# Design review of a nanobody against an outer-membrane lipoprotein carrier protein

The target was the outer-membrane lipoprotein carrier protein from a Gammaproteobacteria bacterium.

Target sequence: MCNSFRSLLRHAGLLLCLWPGLAAQAGSDNLVGRYFADLRSFHAQFVQTVVDSNGEQVQDSKGEVWIEKPGRFRWDYRTPYRQLIVADGKRLWTWDEDLEQATVKTIDEALSSTPAMLLSGFRPLSEVMTWKPLENEDSMQWFSLSPRQADAAVESVRMAFAGGNLSIIEVVDDFGNRTRIVFSDTRRNQPVDPGLFELKLPPGTDIIGAEEP

Starting nanobody, numbered sequentially along the chain: QVQLQESGGGLVQAGGSLRLSCTTSGFTLSIEAMSWFRQAPGEEREFVGAITGGEGLIDYADSVKGRFTISRDNAKNTFYLQMNSLKTEDTAVYYCAKLDRPIISSNPEQADYWGQGTQVTVSS

Backbone model:
């Protein structure tokens, strides 16, 4: 890129514009790495949409999210139905208010490609993903992420940063369904109440799935 | 328009196997949760098992664990119940069902859509 004197450099000795740091530091690569290496907690409002492979929007939800690395999170879906998805570090709980029902599963070590699990910090993002910058769009810095392992149930992952903050994550699965989450009012590395990551079930809640041994 | 249609029922001797199919349309099977229920004569509908979309969580009623297997083929819009080591107690009409959102429920009163059912009869 910036070798403005290529022809002149051959005649006048070398001033190389192509320093390894500049090439490796296209600005965009460092942003994802620095962002997630420094992230310990994340708190935001969100809007989530899911579009199927036919282009139809099949889900439109919004709520609030808290993440505390490693492996703890609370996704509070408030519309259209109240649903909680809580990871307490060992188990993944879901709770649906209207159904008075919870499900529970132990968290497997295998990485899920859902936005929740990618952001969870259960494993460092750099251990499970590689990324490269895309063209900036709408004043945001976009990145394409690829799973390091070929077993992924994902076709593509994209993230967008606005002003250095994670603003959008998009995941397309192997069936062509696209999940898009747009964050707002983002807080990073602020204190998070540890009680948020304990799901307290109302009396009479049906529990489906494996309980803690 | 959501449509669910079961097939594959029939008469089988105890210890035998059957595979039920639920052909689906009007929704995205790879995203939605799907359940199997059954109803013996004079009984209420009983949860058999379910699978979620996306994450693929599978859960079974205790009475069928180890004998029944749920799967789906998203390309064919078909949801399956493989039933092995059948017992006379498994005699029932089997239904596929879903809620109007991508979650499972063990409570049949909360299902929004049902198939017509397929009869499974297990003889001794």
């Amino acid at each position: 890129m910036c070798n403005s004197f290529r022809s002149l450099l051959r005649h006048a000795g070398l001033l190389l514009c192509l320093w390894p740091g500049l090439a490796a530091q296209a600005g965009s690569d460092n942003l994802v790495g620095r962002y997630f290496a420094d992230l310990r907690s994340f708190h935001a409002q969100f809007v989530q949409t899911v579009v199927d492979s036919n282009g139809e929007q099949v889900q439109d939800s919004k709520g609030e999210v808290w993440i505390e690395k490693p492996g703890r999170f609370r996704w509070d879906y408030r519309t259209p139905y109240r649903q909680l998805i809580v990871a307490d570090g060992k188990r993944l709980w879901t709770w649906d208010e209207d159904l008075e029902q919870a499900t529970v599963k132990t968290i497997d070590e295998a990485l899920s490609s859902t936005p929740a699990m990618l952001l969870s910090g259960f494993r460092p993002l750099s251990e499970v993903m590689t990324w490269k910058p895309l063209e900036n769009e709408d004043s945001m810095q976009w990145f394409s992420l690829s799973p390091r392992q070929a077993d992924a149930a994902v076709e593509s992952v994209r993230m967008a940063f606005a002003g250095g903050n994670l603003s959008i994550i998009e995941v397309v699965d192997d069936f062509g369904n696209r999940t898009r989450i747009v964050f707002s009012d983002t807080r990073r590395n602020q204190p998070v109440d540890p009680g948020l990551f304990e799901l307290k079930l109302p009396p009479g809640t049906d529990i489906i799935g494996a309980e803690e041994p | 328009q959501v449509q669910l249609q079961e097939s594959g029922g029939g008469l089988v001797q105890a210890g035998g196997s059957l595979r039920l199919s639920c052909t689906t349309s009007g929704f995205t099977l790879s995203i939605e949760a799907m359940s199997w229920f059954r109803q013996a004569p004079g009984e209420e509908r009983e949860f058999v098992g379910a699978i979620t979309g996306g994450e693929g969580l599978i859960d079974y009623a205790d009475s069928v664990k180890g004998r029944f297997t749920i799967s789906r083929d998203n390309a064919k819009n078909t949801f399956y119940l493989q039933m092995n080591s059948l017992k006379t107690e498994d005699t029932a009409v089997y239904y596929c069902a879903k809620l109007d959102r991508p979650i499972i429920s063990s409570n049949p009163e909360q299902a929004d859509y049902w198939g017509q059912g397929t009869q499974v009869t297990v003889s001794s």

All structures and outcomes here were computed predictions, and none was tested experimentally.

## 1. G54→L/I103→N

Binder G54 in CDR2 had no stable contact, while I103 in CDR3 lay against target D96 and L99. For predicted binding, G54→L/I103→N was highly beneficial, and the mutant became the parent sequence. L54 reached target V50, and N103 hydrogen-bonded to target Q83 and D96. Either the added hydrophobic contact or the better polar match could have driven the gain.

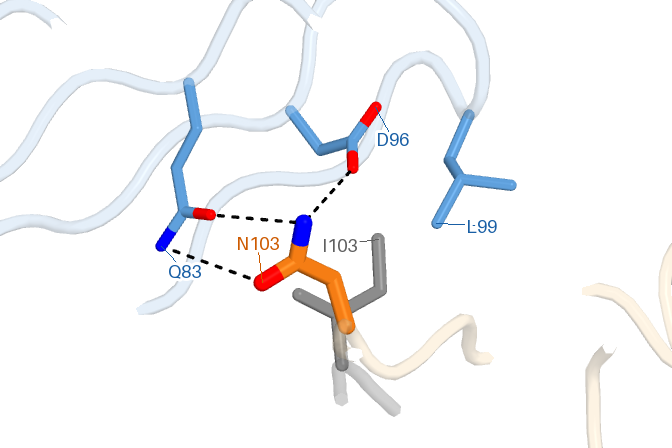
I103→N near target Q83, D96 and L99, with the old side chain gray, the new one orange and target residues blue. Dashes in these pictures mark polar contacts in a single prediction; the text follows the consensus of the predictions, so the two can differ.

## 2. T28→A/L54→Y

Binder T28 in CDR1 grazed target D52, and L54 rested on target V50. In the T28→A/L54→Y mutant, modelled recognition was far poorer than in the parent sequence. The binder could not be placed reliably, so contacts offered no explanation.

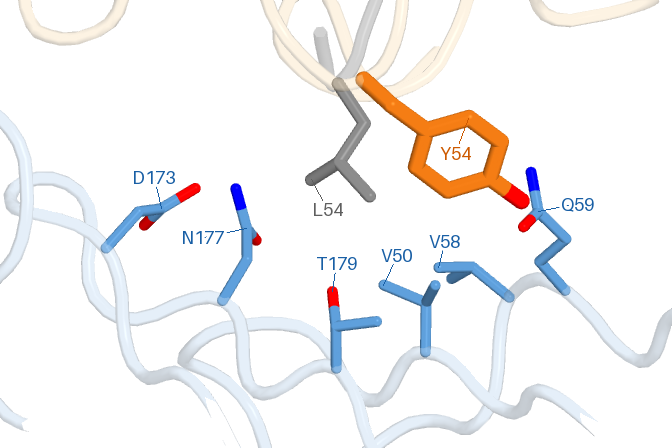
L54→Y overlaid on the parent pose, near target V50, V58 and N177.

## 3. T28→I

This substitution changed only binder T28, at the edge of target D52. T28→I was predicted to be very harmful to binding. No dependable pose emerged, but since both side chains are beta-branched, threonine's hydroxyl or smaller size probably mattered.

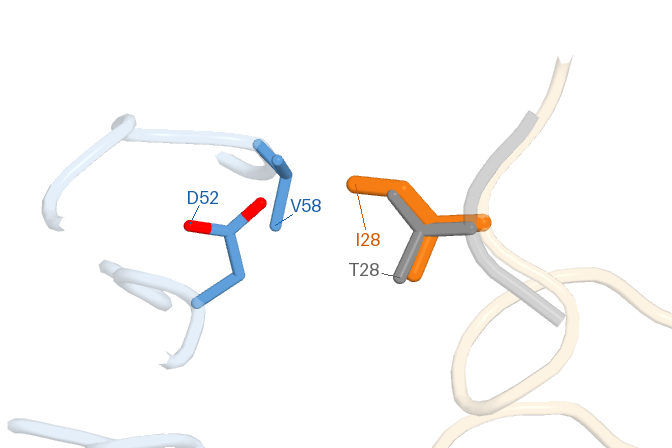
T28→I overlaid on the parent pose, beside target D52 and V58.

## 4. I31→V/S106→W

Binder I31 touched target V58, while S106 hydrogen-bonded to target Q101 and lay against I208. For computed binding, I31→V/S106→W was strongly detrimental. The pose was uncertain. Tryptophan may have overfilled the serine's site, though its effect was not isolated.

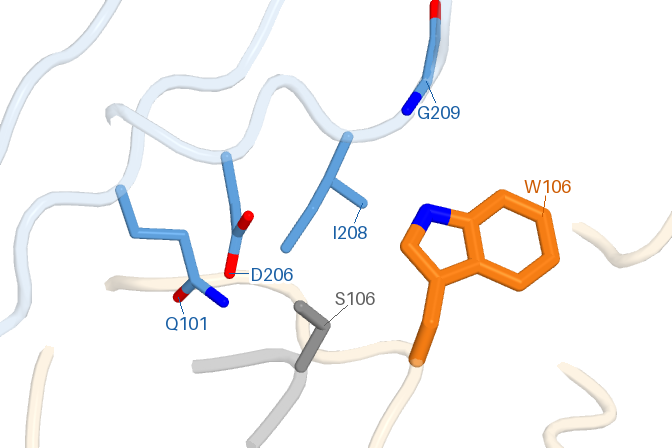
S106→W with target Q101, D206 and I208.

## 5. N103→T/Q110→F

In CDR3, N103 hydrogen-bonded to target Q83 and D96, and Q110 to the backbone of target L99. With N103→T/Q110→F, predicted recognition was poorer than in the parent sequence. T103 kept the bond to target D96 but not Q83, and F110 touched target L99 without bonding to it. The missing hydrogen bonds were a likely cause.

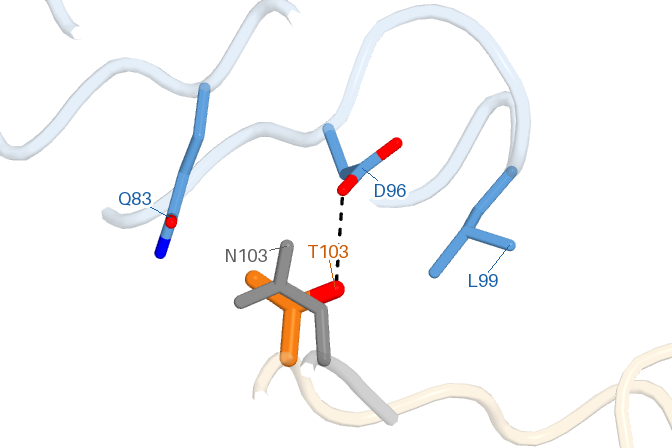
N103→T with target Q83, D96 and L99.

## 6. D59→W

Binder D59 in CDR2 formed a salt bridge with target K105 and touched T103 and I208. D59→W was very beneficial for modelled binding and entered the parent sequence. The indole spread across target T103, K105, I208 and G209, while binder L57 gained contact with target K105 and A110. Covering this largely strand-formed surface apparently outweighed the salt bridge.

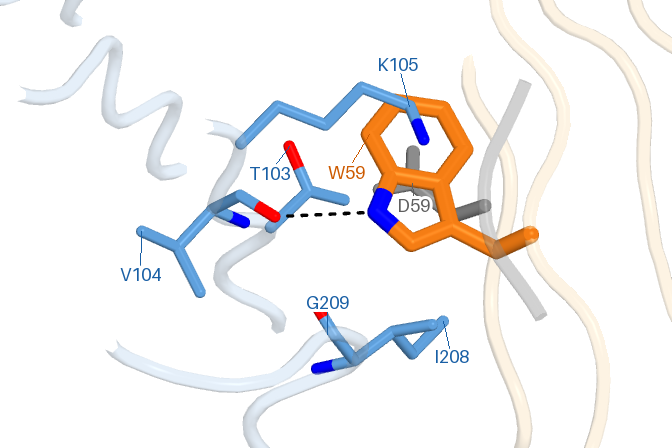
D59→W with target T103, K105, I208 and G209.

## 7. P102→G/S106→K

Binder P102 brushed target Q59, and S106 bonded to target Q101 through both backbone and side chain. For predicted binding, P102→G/S106→K was severely detrimental. G102 made no lasting contact, and K106 kept the backbone bond but lost the side-chain one. A more flexible CDR3 or the missing hydroxyl could have been responsible.

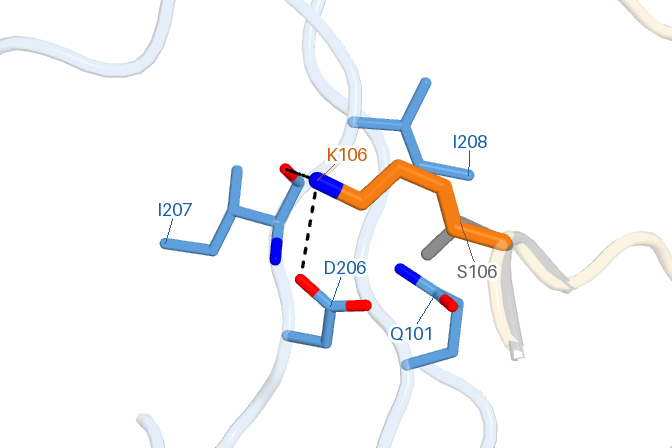
S106→K beside target Q101, D206 and I208.

## 8. L99→M/I104→L

Binder L99 met the target's own L99, and binder I104 sat against target T103 and I208. In the L99→M/I104→L mutant, computed recognition fell far below that of the parent sequence. M99 lost steady contact, whereas L104 kept the same partners. These modest changes did not explain so large a drop.

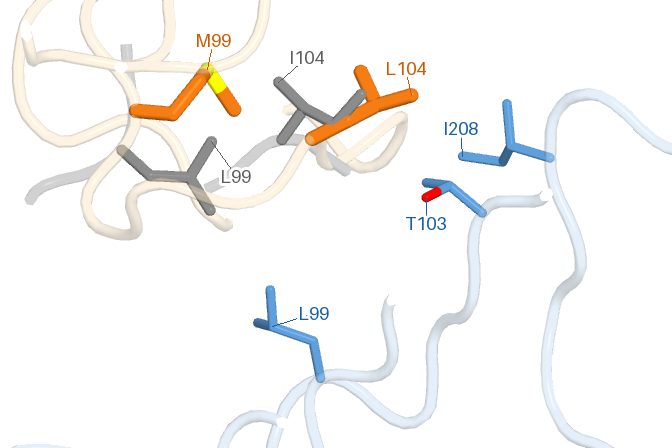
L99→M/I104→L with target L99, T103 and I208.

## 9. S30→F

Binder S30 in CDR1 touched target F175 and hydrogen-bonded to N177. S30→F was very harmful to predicted binding. The ring contacted target D173, F175 and N177, but the hydrogen bond disappeared. This partly polar patch seemed to suit a small hydroxyl-bearing residue better than a bulky hydrophobe.

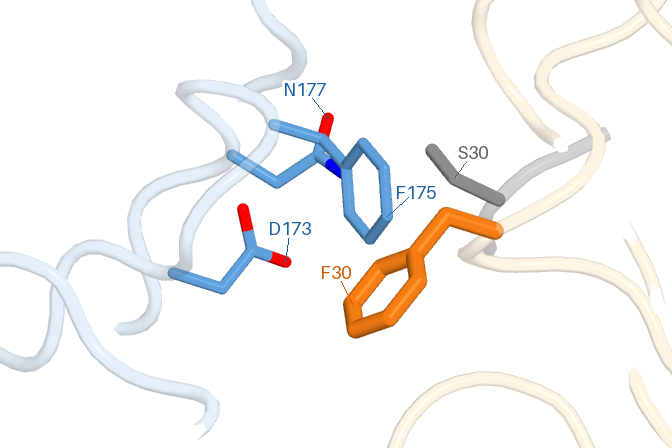
S30→F with target D173, F175 and N177.

## 10. I31→T

Binder I31 lay among target D52, V58 and N177. For modelled binding, I31→T was roughly neutral, and the parent sequence was retained. Threonine lost target D52 but kept V58 and N177, suggesting that a smaller branched side chain supplied most of what was needed.

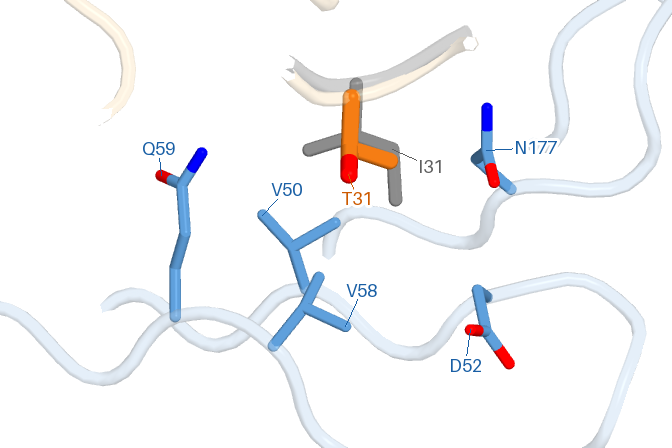
I31→T with target D52, V58 and N177.

## 11. P102→L

Binder P102 made only glancing contact with target Q59. In the P102→L mutant, predicted recognition was much poorer than in the parent sequence. The binder adopted a different pose, with L102 against target F73, M117 and S120. Proline had probably served more to shape CDR3 than to contact the target.

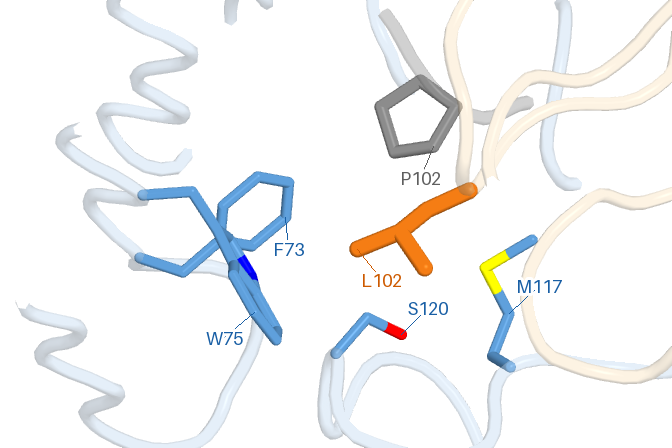
P102→L near target F73, M117 and S120, with the parent overlaid on the mutant's pose.

## 12. L99→W/S105→Q

Binder L99 touched target L99, and S105 hydrogen-bonded to target Q101. L99→W/S105→Q did great harm to computed binding. Both new side chains only skimmed the target, and binder S106 lost a hydrogen bond to target Q101. The larger residues may have kept CDR3 from seating closely.

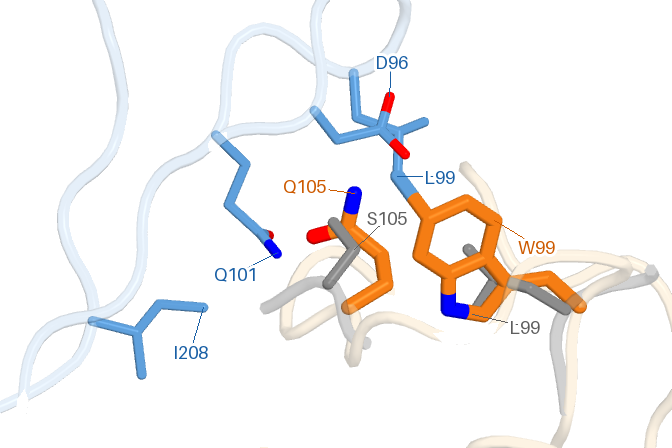
L99→W/S105→Q with target L99 and Q101.

## 13. E32→Y/Q110→N

Binder E32 in CDR1 had no consistent partner, while Q110 rested against target L99. For predicted binding, E32→Y/Q110→N was beneficial, and both substitutions joined the parent sequence. Y32 grazed target V58, and N110 hydrogen-bonded to the backbone of target L99, although binder L99 lost its contact there. The shorter amide may have fitted better, but the change at position 32 could also have contributed.

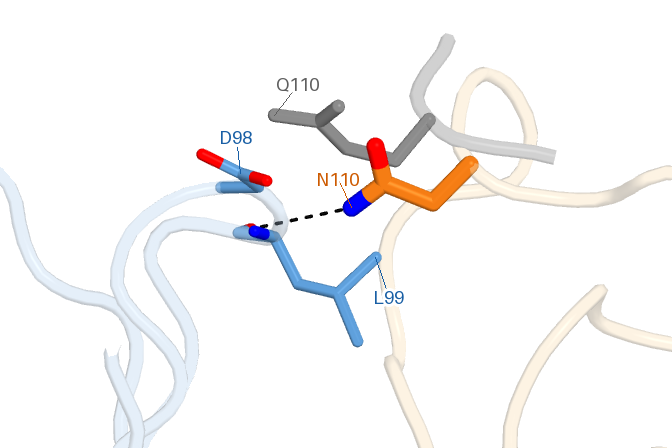
Q110→N with target D98 and L99.

## 14. Y32→R/S105→T

Binder Y32 lightly touched target V58, and S105 lay hydrogen-bonded against target Q101. With Y32→R/S105→T, modelled recognition was far weaker than in the parent sequence. R32 bonded to the backbone of target V58 and T105 still bonded to Q101, but the pose shifted and binder S106 lost its bond to target D206. The new contacts apparently did not offset that displacement.

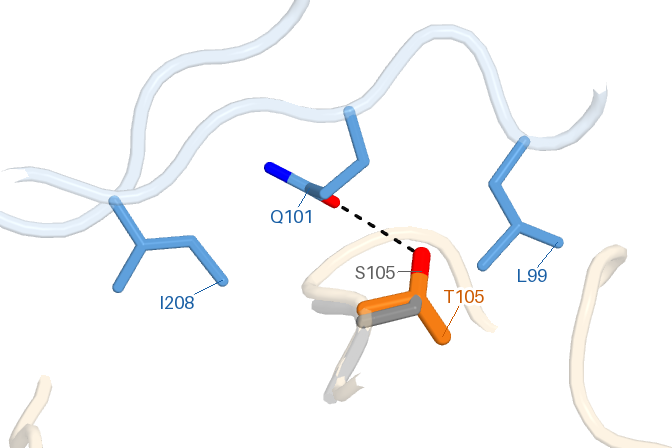
S105→T with target L99, Q101 and I208.

## 15. R101→W/N110→Y

Binder R101 formed salt bridges with target D96 and D98 and touched Y81 and L99, while N110 bonded to the backbone of target L99. R101→W/N110→Y was predicted to harm binding severely. The pose moved, leaving W101 without a stable partner and Y110 just reaching target D98. Losing the positive charge beside the aspartates was a plausible cause, though not an isolated one.

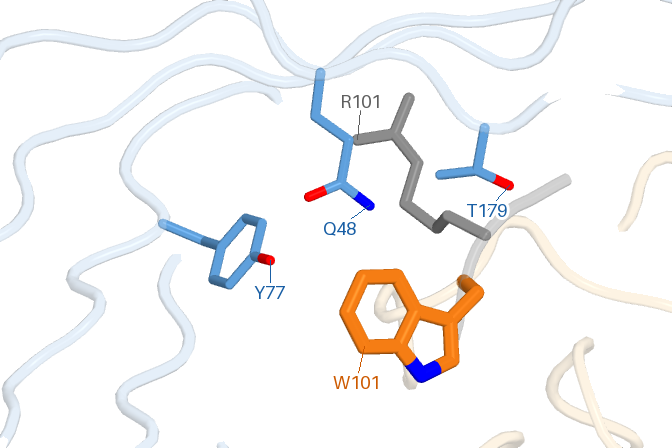
R101→W near target Q48, Y77 and T179, with the parent overlaid on the mutant's pose.

## 16. W59→S/N103→R

Binder W59 covered target T103, V104, K105 and I208 and bonded to the V104 backbone. Binder N103 bonded to target Q83 and D96. For computed binding, W59→S/N103→R was detrimental. S59 scarcely reached target K105 and I208, and R103 touched target I85 and D96 without hydrogen bonds. Reduced burial and lost polar pairing may both have counted.

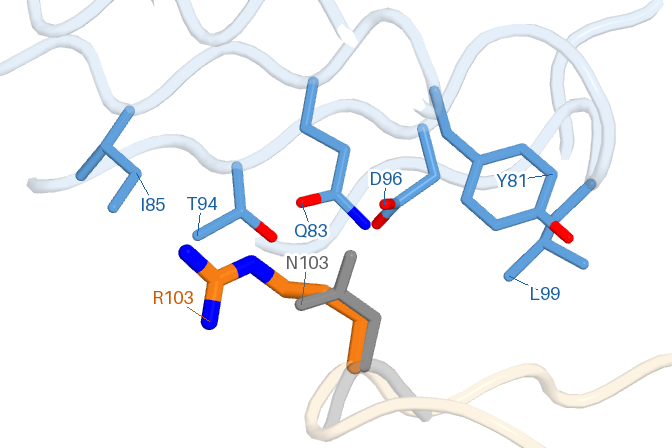
N103→R with target Q83, I85 and D96.

## 17. I31→R/R101→F

Binder I31 contacted target D52, V58 and N177, and R101 paired with target D96 and D98. In the I31→R/R101→F mutant, predicted recognition was far poorer than in the parent sequence. No trustworthy pose was obtained. Phenylalanine could not form the salt bridges, and arginine might have crowded position 31, but the cause remained unresolved.

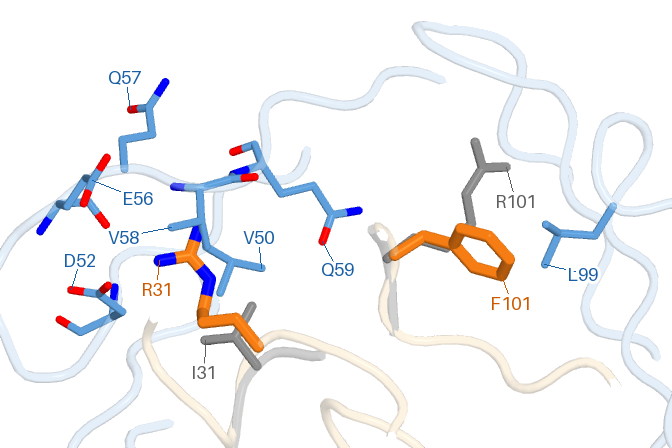
I31→R/R101→F overlaid on the parent pose, near target D52, V58 and L99.

## 18. W59→D/N107→L

Binder W59 spanned target T103 to K105 and I208, while N107 brushed target Q101. For modelled binding, W59→D/N107→L was harmful. D59 regained the salt bridge to target K105 but covered less of the strand, and L107 met the acidic target D206. This agreed with the preference for tryptophan in mutant 6, although leucine may have added to the loss.

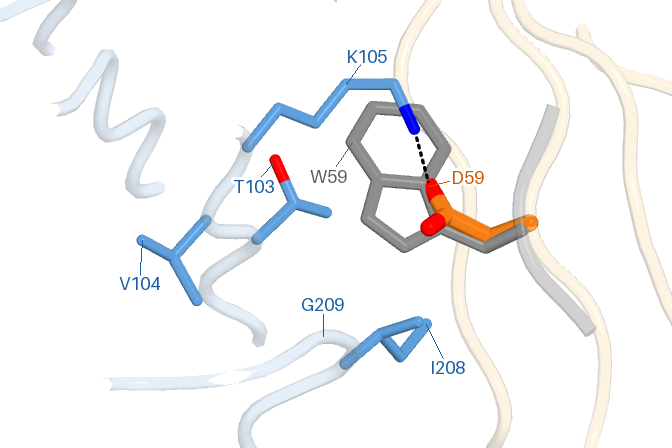
W59→D with target T103, V104, K105 and I208.

## Final design and target preferences

Mutant 13 was the best design, carrying E32→Y/G54→L/D59→W/I103→N/Q110→N. Its predicted binding was far better than that of the starting nanobody, and its interface was modelled with confidence.

Final sequence: QVQLQESGGGLVQAGGSLRLSCTTSGFTLSIYAMSWFRQAPGEEREFVGAITGLEGLIWYADSVKGRFTISRDNAKNTFYLQMNSLKTEDTAVYYCAKLDRPNISSNPENADYWGQGTQVTVSS

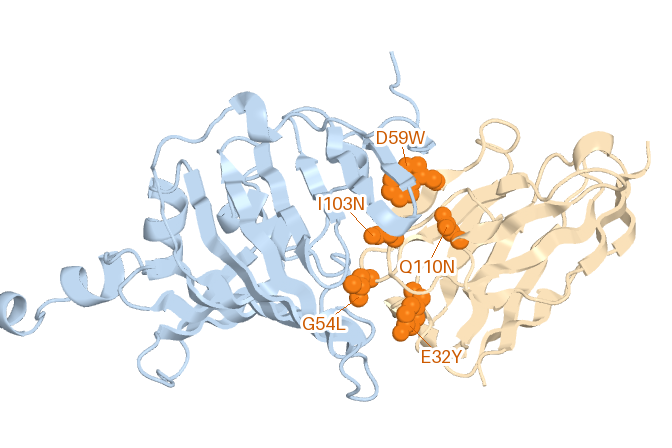
The final complex, with the target pale blue, the binder pale orange and side chains that differ from the start as orange spheres.

The predictions most clearly favored tryptophan at binder position 59, covering target T103 to K105 and I208. Binder F47 and I104 added hydrophobic contact with target I208, and L54 with target V50. Around target Q83, D96 and D98, they favored a positive charge at binder 101 and a short amide at 103. Small polar side chains suited binder 105 and 106 beside target Q101, and 110 beside the backbone of target L99. The evidence for position 54 and these CDR3 positions came from paired substitutions and was less certain.

Single substitutions supported keeping binder T28 and S30 small and polar against the target's D52 and N177, and retaining P102, while position 31 tolerated threonine. Overall, the predictions favored preserving CDR3's shape and charge and avoiding bulky replacements for its compact hydrogen-bonding residues.